# Redesigning a minibinder for a Bacteroides DUF4248 protein

The starting design is an 83-residue helical minibinder that rests its first two helices against the target, a DUF4248 domain-containing protein from Bacteroides.

Target: MDNLKEFEEEVEERTWVINGFKTFSIVAQEYFPEYANSDAASKRMRNEIESDKLLFKEMQAAHYVHETTRLSPKQQQILFMIWGPEKIIIRYHITHK

Starting design: SREEGLRAALDAVRLVGMVWLHRLLKEHPSDELIEEKARRIEAVERALDRGDLDEAYRRLREYAEAVREWEREAERLEAEAAQ

Predicted starting complex, target first:
Amino acid sequence: MDNLKEFEEEVEERTWVINGFKTFSIVAQEYFPEYANSDAASKRMRNEIESDKLLFKEMQAAHYVHETTRLSPKQQQILFMIWGPEKIIIRYHITHK
Amino acid sequence: SREEGLRAALDAVRLVGMVWLHRLLKEHPSDELIEEKARRIEAVERALDRGDLDEAYRRLREYAEAVREWEREAERLEAEAAQ
Repeated sequence: MDNLKEFEEEVEERTWVINGFKTFSIVAQEYFPEYANSDAASKRMRNEIESDKLLFKEMQAAHYVHETTRLSPKQQQILFMIWGPEKIIIRYHITHK
Repeated sequence: SREEGLRAALDAVRLVGMVWLHRLLKEHPSDELIEEKARRIEAVERALDRGDLDEAYRRLREYAEAVREWEREAERLEAEAAQ
């Protein structure tokens, strides 16, 4: 059966939240709205990613580089999971079937 | 396909593991745990690349168990810090 079903629910939830590539500076202003200048927000966001050892490693595995100007869906998902909502409900629902 | 499903499941476990490990590392910094995460992902990926889907599934279950351990430890340390 059905080795795969025990992981399916969480994959679908994460996938539908993010919709295509998104400009780095737009995401940066969403996370760091205190900056009126998008270049300043972007610089802050790069620093926050690159100074967090685990986050940086995960972003690099998703092909992030310092010069990244557009975030892939995977990169957005990584940031959302670490910096996103106050409550992250992360479960594996393993069915017996 | 089964391979596609296992790769999607690995992605899900990888993200969940990232969240719990990130929380654990705030309380207990450890380069060794970061390396363990990478090693467990590589074990699943190597099995997938070889087409050994039974081994890939076993390695993925082992990784999911490690993530549950990270979750328990993160919650324990966070509770202790709140006291």

On binder helix 1, Leu15, Met18, Val19, Leu21, His22 and Leu25 cover a largely nonpolar patch around target Leu54, Ile78, Met81 and Ile82. Ile34 joins from helix 2, and salt bridges reach target Lys53 and Glu58.

All structures and binding outcomes here are computed predictions, not measurements. Each round modifies the current lead, initially the starting design. Residues belong to the binder unless marked as the target's.

## p.Ala8Ser and p.Ile34Met

Problem: Ala8 has no stable target contact, while Ile34 lies against target Lys53, Leu54 and Lys57. What does replacing both do?

Solution: Predicted affinity falls. Met34 keeps the same neighbours and Ser8 gains none, but the binder shifts, bringing Lys37 against target Leu54 and Ala64 against target Phe7. These contacts do not explain the decline.

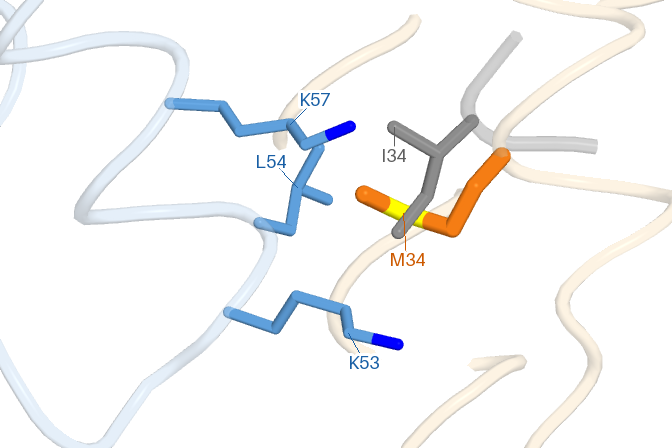
Replacement p.Ile34Met beside target Lys53, Leu54 and Lys57, with the old side chain gray, the new orange and target residues blue. Only one of the repeated predictions is pictured each time, with dashes for its possible hydrogen bonds; the description keeps to bonds found in a majority of the models.

## p.Arg14Leu and p.Leu60Lys

Problem: Arg14 forms a salt bridge with target Glu58, and Leu60, on helix 3, has no steady partner. How do these replacements fare?

Solution: The calculation strongly disfavors them. No reliable binding arrangement emerges. Losing the bridge may be responsible, or the charge on Lys60 may disturb the binder's fold.

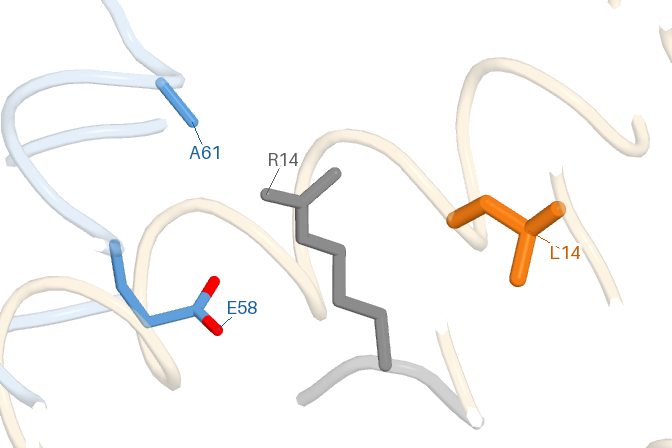
Replacement p.Arg14Leu, overlaid on the earlier pose, near target Glu58 and Ala61.

## p.Leu25Asn and p.Val67Ile

Problem: Leu25 touches target Leu54, whereas Val67, on helix 3, makes no lasting contact. What follows when both change?

Solution: Predicted affinity decreases sharply. Neither new residue engages the target, and polar asparagine probably covers target Leu54 poorly.

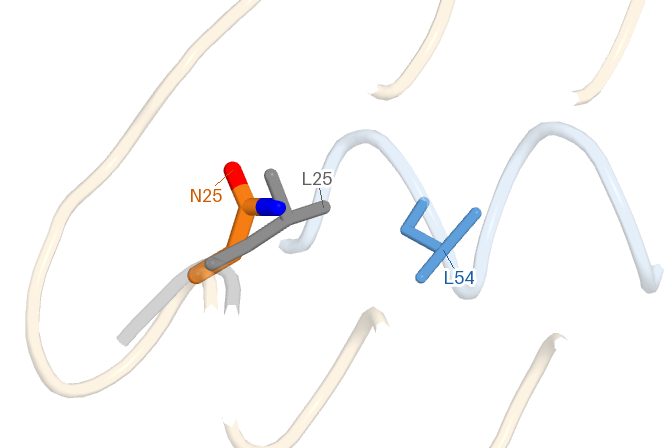
Replacement p.Leu25Asn beside target Leu54.

## p.Leu15His and p.Val67Leu

Problem: Leu15 rests on target Gln77 and Met81, while Val67 lacks a partner. What do histidine and leucine do here?

Solution: The modelled interaction gets much weaker. The binder's placement becomes uncertain, perhaps because the more polar histidine suits target Met81 less well, though neither replacement is tested alone.

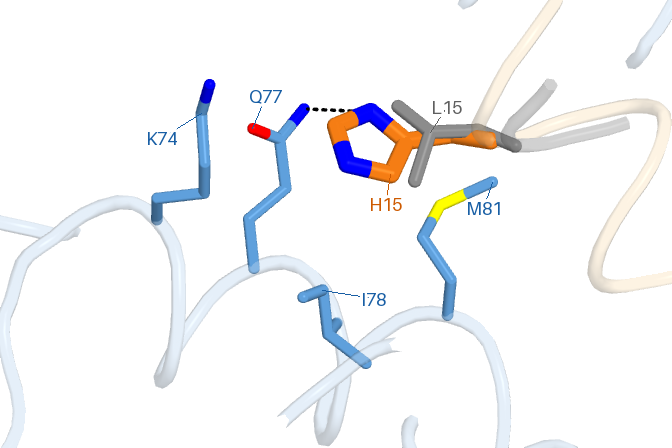
Replacement p.Leu15His among target Lys74, Gln77, Ile78 and Met81.

## p.Met18Val

Problem: Met18 reaches target Glu58, Ile78, Met81 and Ile82. How does valine compare?

Solution: It is predicted to destabilize the complex greatly. The binder shifts, and Val18 retains only target Glu58 and Ile82. Its short, branched side chain apparently cannot span the patch.

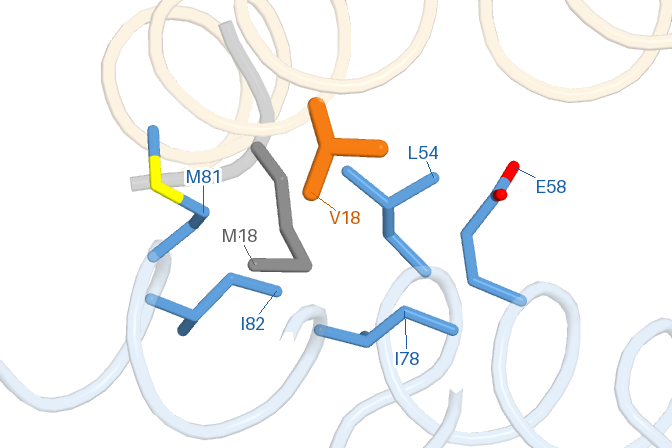
Replacement p.Met18Val among target Glu58, Ile78, Met81 and Ile82.

## p.Arg14Glu and p.Val16Ala

Problem: Arg14 pairs with target Glu58, and Val16 has no regular contact. What is the effect of changing both?

Solution: Predicted affinity decreases. Glu14 puts a negative charge near target Glu58, Ala16 stays unengaged, and Met18 loses target Met81. Repulsion in place of attraction is a likely contributor.

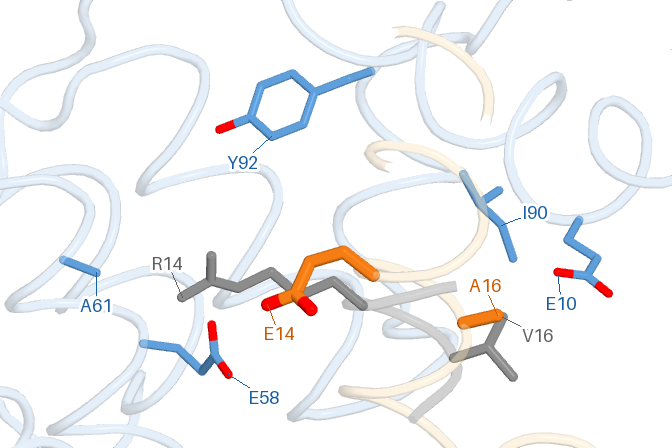
Replacements p.Arg14Glu and p.Val16Ala with target Glu10, Glu58, Ala61, Ile90 and Tyr92.

## p.Ile34Trp

Problem: Ile34 sits against target Lys53, Leu54 and Lys57. What happens with tryptophan?

Solution: Predicted affinity falls steeply. The complex has no dependable geometry, suggesting that the large ring does not fit.

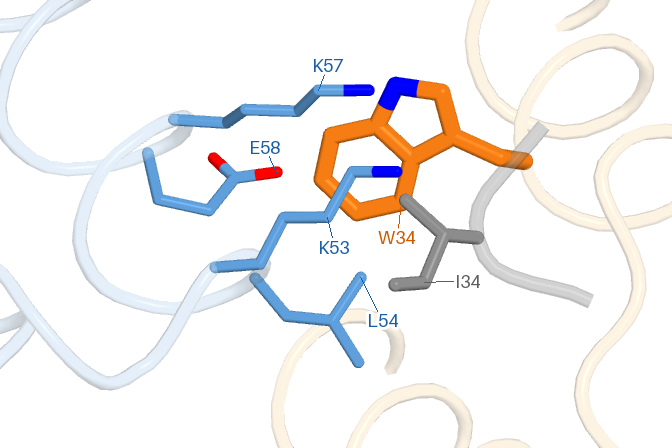
Replacement p.Ile34Trp beside target Lys53, Leu54, Lys57 and Glu58.

## p.Leu25Pro

Problem: Leu25 meets target Leu54 from helix 1. How does proline fare?

Solution: It is heavily disfavored by the calculation. The binding mode is unresolved. Proline lacks a backbone amide hydrogen and probably disrupts the helix.

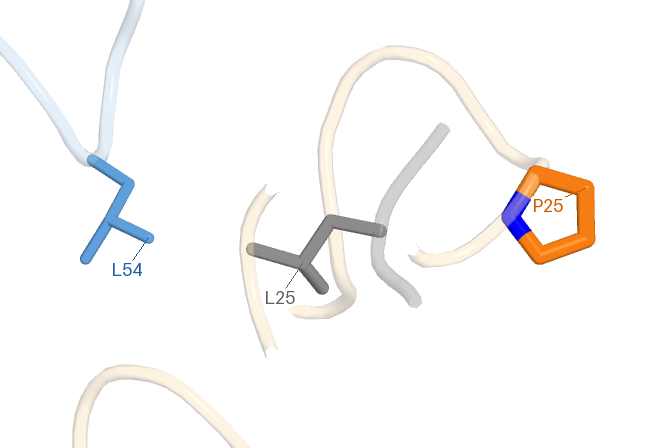
Replacement p.Leu25Pro, overlaid on the earlier pose, beside target Leu54.

## p.Met18Asn

Problem: Met18 contacts target Glu58, Ile78, Met81 and Ile82. What does asparagine do there?

Solution: The modelled interaction becomes far weaker. No trustworthy placement results, plausibly because a short polar amide is costly to bury among nonpolar side chains.

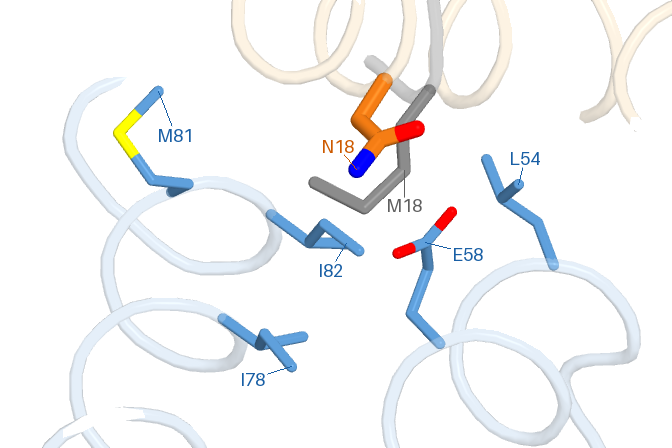
Replacement p.Met18Asn among target Glu58, Ile78, Met81 and Ile82.

## p.Met18Tyr and p.Trp20Leu

Problem: Met18 occupies that same patch, while Trp20 has no stable target contact. How does this pair perform?

Solution: It is predicted to destabilize the complex severely. The binder cannot be placed reliably. Tyrosine may be too rigid and bulky, although losing Trp20 could also affect the fold.

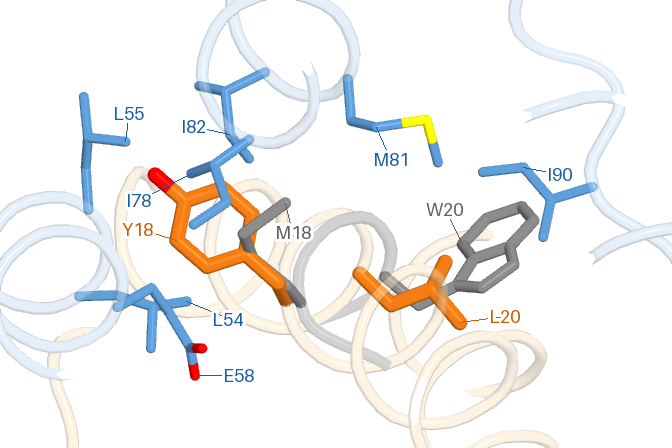
Replacements p.Met18Tyr and p.Trp20Leu, overlaid on the earlier pose, near target Glu58, Ile78, Met81 and Ile82.

## p.Ala12Arg and p.Arg61Lys

Problem: Neither Ala12 on helix 1 nor Arg61 on helix 3 consistently touches the target. What comes of replacing them?

Solution: Predicted affinity rises, and both replacements enter the current lead. Arg12 lies against target Glu8 and Val11, while Lys61 has no partner. Elsewhere, Arg2 forms a salt bridge with target Asp2, which Tyr57 also touches, and Ala64 meets target Phe7. Engaging the target's N-terminal region may help, but neither replacement can be credited alone.

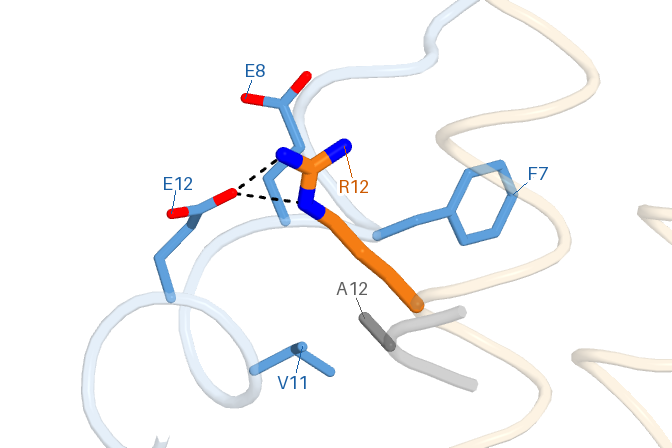
Replacement p.Ala12Arg near target Phe7, Glu8, Val11 and Glu12.

## p.Ala38Phe

Problem: Ala38, on helix 2, makes no lasting target contact. What happens with phenylalanine?

Solution: The modelled interaction gets stronger, and Phe38 joins the current lead. Its ring rests against target Lys57 and Glu58, probably covering nonpolar stretches of their side chains that alanine cannot reach.

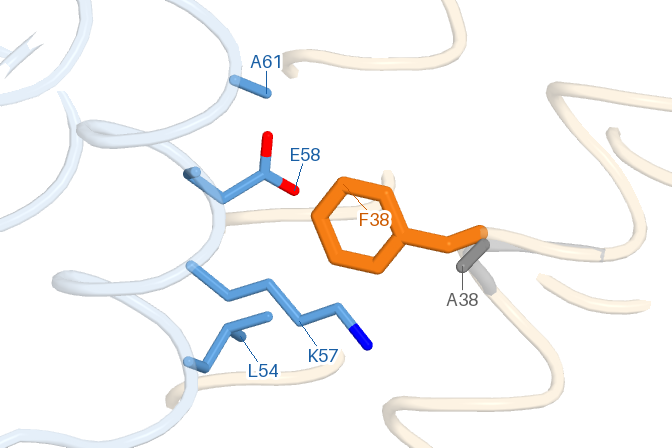
Replacement p.Ala38Phe near target Lys57 and Glu58, with the old binder overlaid on the new pose.

## p.Leu6Met and p.Leu60Val

Problem: Leu6 on helix 1 and Leu60 on helix 3 lack regular target partners. What do these replacements do?

Solution: Predicted affinity is essentially unchanged, so neither is kept. Met6 stays unengaged, Val60 meets target Leu4, and Arg12, Val16 and Val67 touch target Phe7. Added contacts evidently need not improve a design.

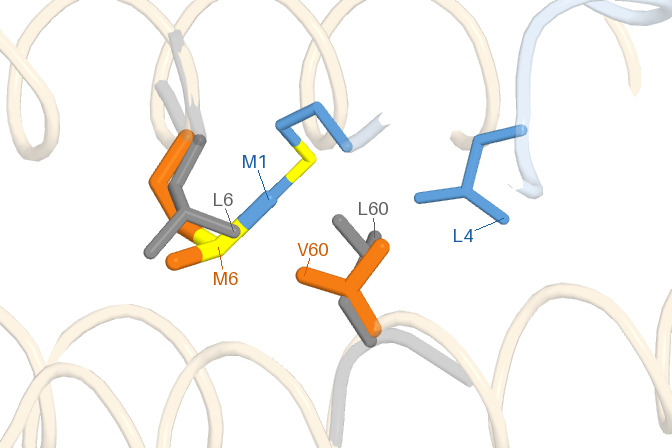
Replacements p.Leu6Met and p.Leu60Val near target Met1 and Leu4, with the old binder overlaid.

## p.Leu21Phe

Problem: Leu21 leans on target Leu54. How does phenylalanine compare?

Solution: The calculation strongly disfavors it. Phe21 still touches target Leu54 and Arg2 gains packing against target Asp2, but Met18 loses target Met81 and Ile34 loses target Leu54. The ring seems to displace its neighbours.

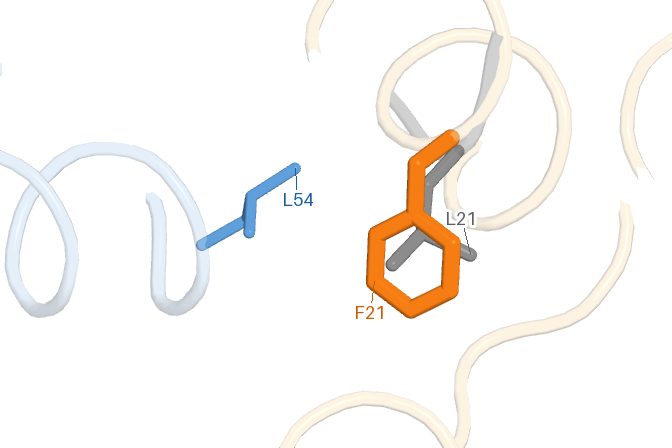
Replacement p.Leu21Phe beside target Leu54, with the old binder overlaid.

## p.Leu6Ile and p.Leu25Tyr

Problem: Leu6 has no steady partner, and Leu25 covers target Leu54. What results from changing both?

Solution: Predicted affinity drops sharply. Ile6 grazes target Asp2 and Leu4, and Tyr25 meets target Lys53 and Leu54. Packing against target Glu58 passes from Phe38 to Lys37. Tyrosine's bulk may unsettle the interface, though its effect is not isolated.

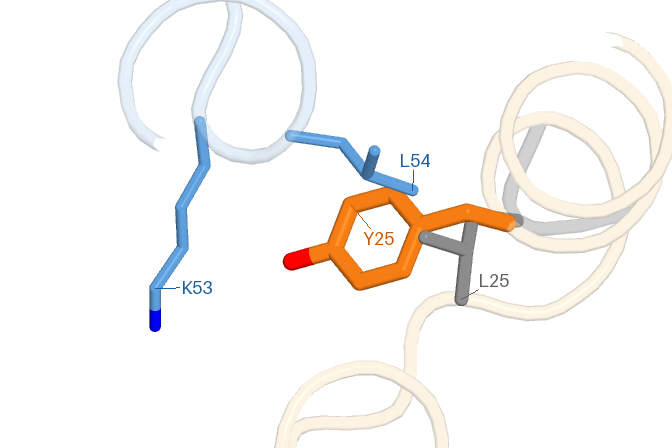
Replacement p.Leu25Tyr beside target Lys53 and Leu54, with the old binder overlaid.

## p.Arg12Thr and p.Ile34Asp

Problem: In the current lead, Arg12 no longer holds a stable contact, while Ile34 touches target Lys53, Leu54 and Lys57. How do threonine and aspartate fare?

Solution: The modelled interaction weakens greatly. No credible arrangement emerges. Despite the nearby target lysines, position 34 probably needs nonpolar fit more than negative charge, though losing Arg12 may also matter.

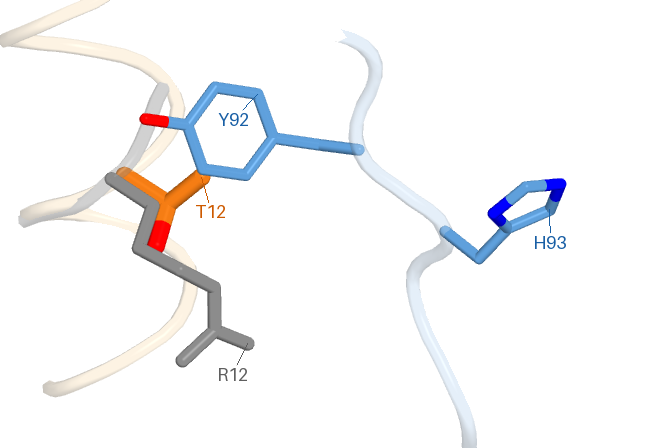
Replacement p.Arg12Thr, overlaid on the earlier pose, near target Tyr92 and His93.

## p.Met18Trp and p.Phe38His

Problem: Met18 spans target Glu58, Ile78, Met81 and Ile82, and Phe38 covers target Lys57 and Glu58. What do these replacements bring?

Solution: They are predicted to destabilize the complex greatly. The binder's position is uncertain. Tryptophan may overfill its site and histidine may cover less well than phenylalanine, but their effects cannot be separated.

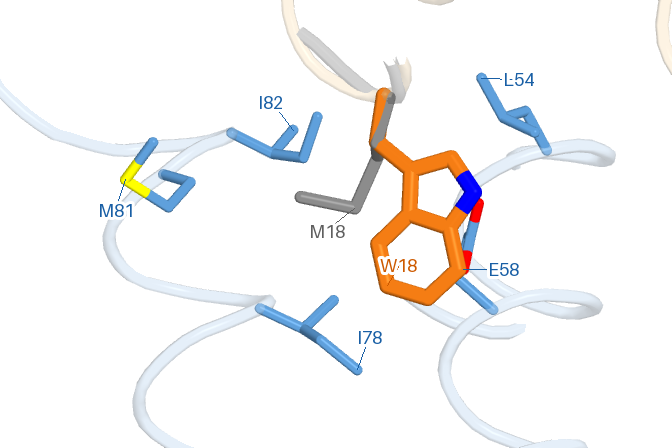
Replacement p.Met18Trp, overlaid on the earlier pose, among target Glu58, Ile78, Met81 and Ile82.

## What this target wants from a binder

The best design carries p.Ala12Arg, p.Ala38Phe and p.Arg61Lys, and its predicted affinity is far above the starting design's.

Final design: SREEGLRAALDRVRLVGMVWLHRLLKEHPSDELIEEKFRRIEAVERALDRGDLDEAYRRLKEYAEAVREWEREAERLEAEAAQ

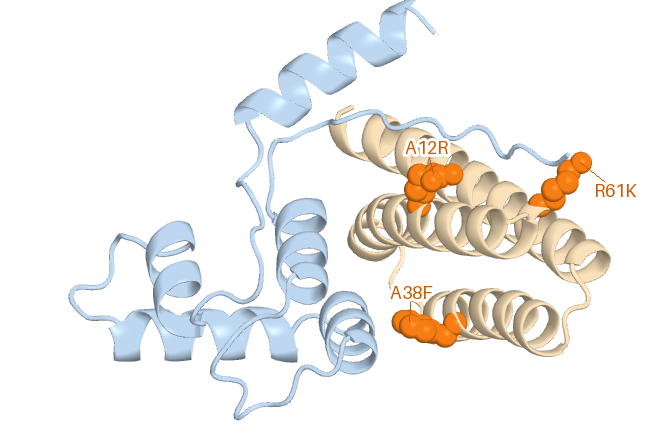
The final complex, with the target pale blue, the binder pale orange and changed side chains as orange spheres.

The predictions favor a closely fitted nonpolar centre. Long, flexible Met18 suits target Ile78, Met81 and Ile82, flanked by Leu15 on target Gln77 and Val19 on target Met81. Around target Leu54, they favor medium-sized aliphatic side chains: Leu21, Leu25 and Ile34. Position 38 has room for phenylalanine against target Lys57 and Glu58.

The confidently modelled final interface also keeps a polar rim. Arg14 and Lys37 pair with target Glu58, Asp31 pairs with target Lys53, and His22 hydrogen-bonds to target Asp52, although only Arg14 is varied. Arg12 and Lys61 are favored as a pair, yet neither holds a steady contact in the final complex.

The calculations disfavor designs with shorter, polar or aromatic residues at 18, aromatic bulk at 21, 25 or 34, polar residues at 15, 25 or 34, proline at 25, or loss of the positive charge at 14.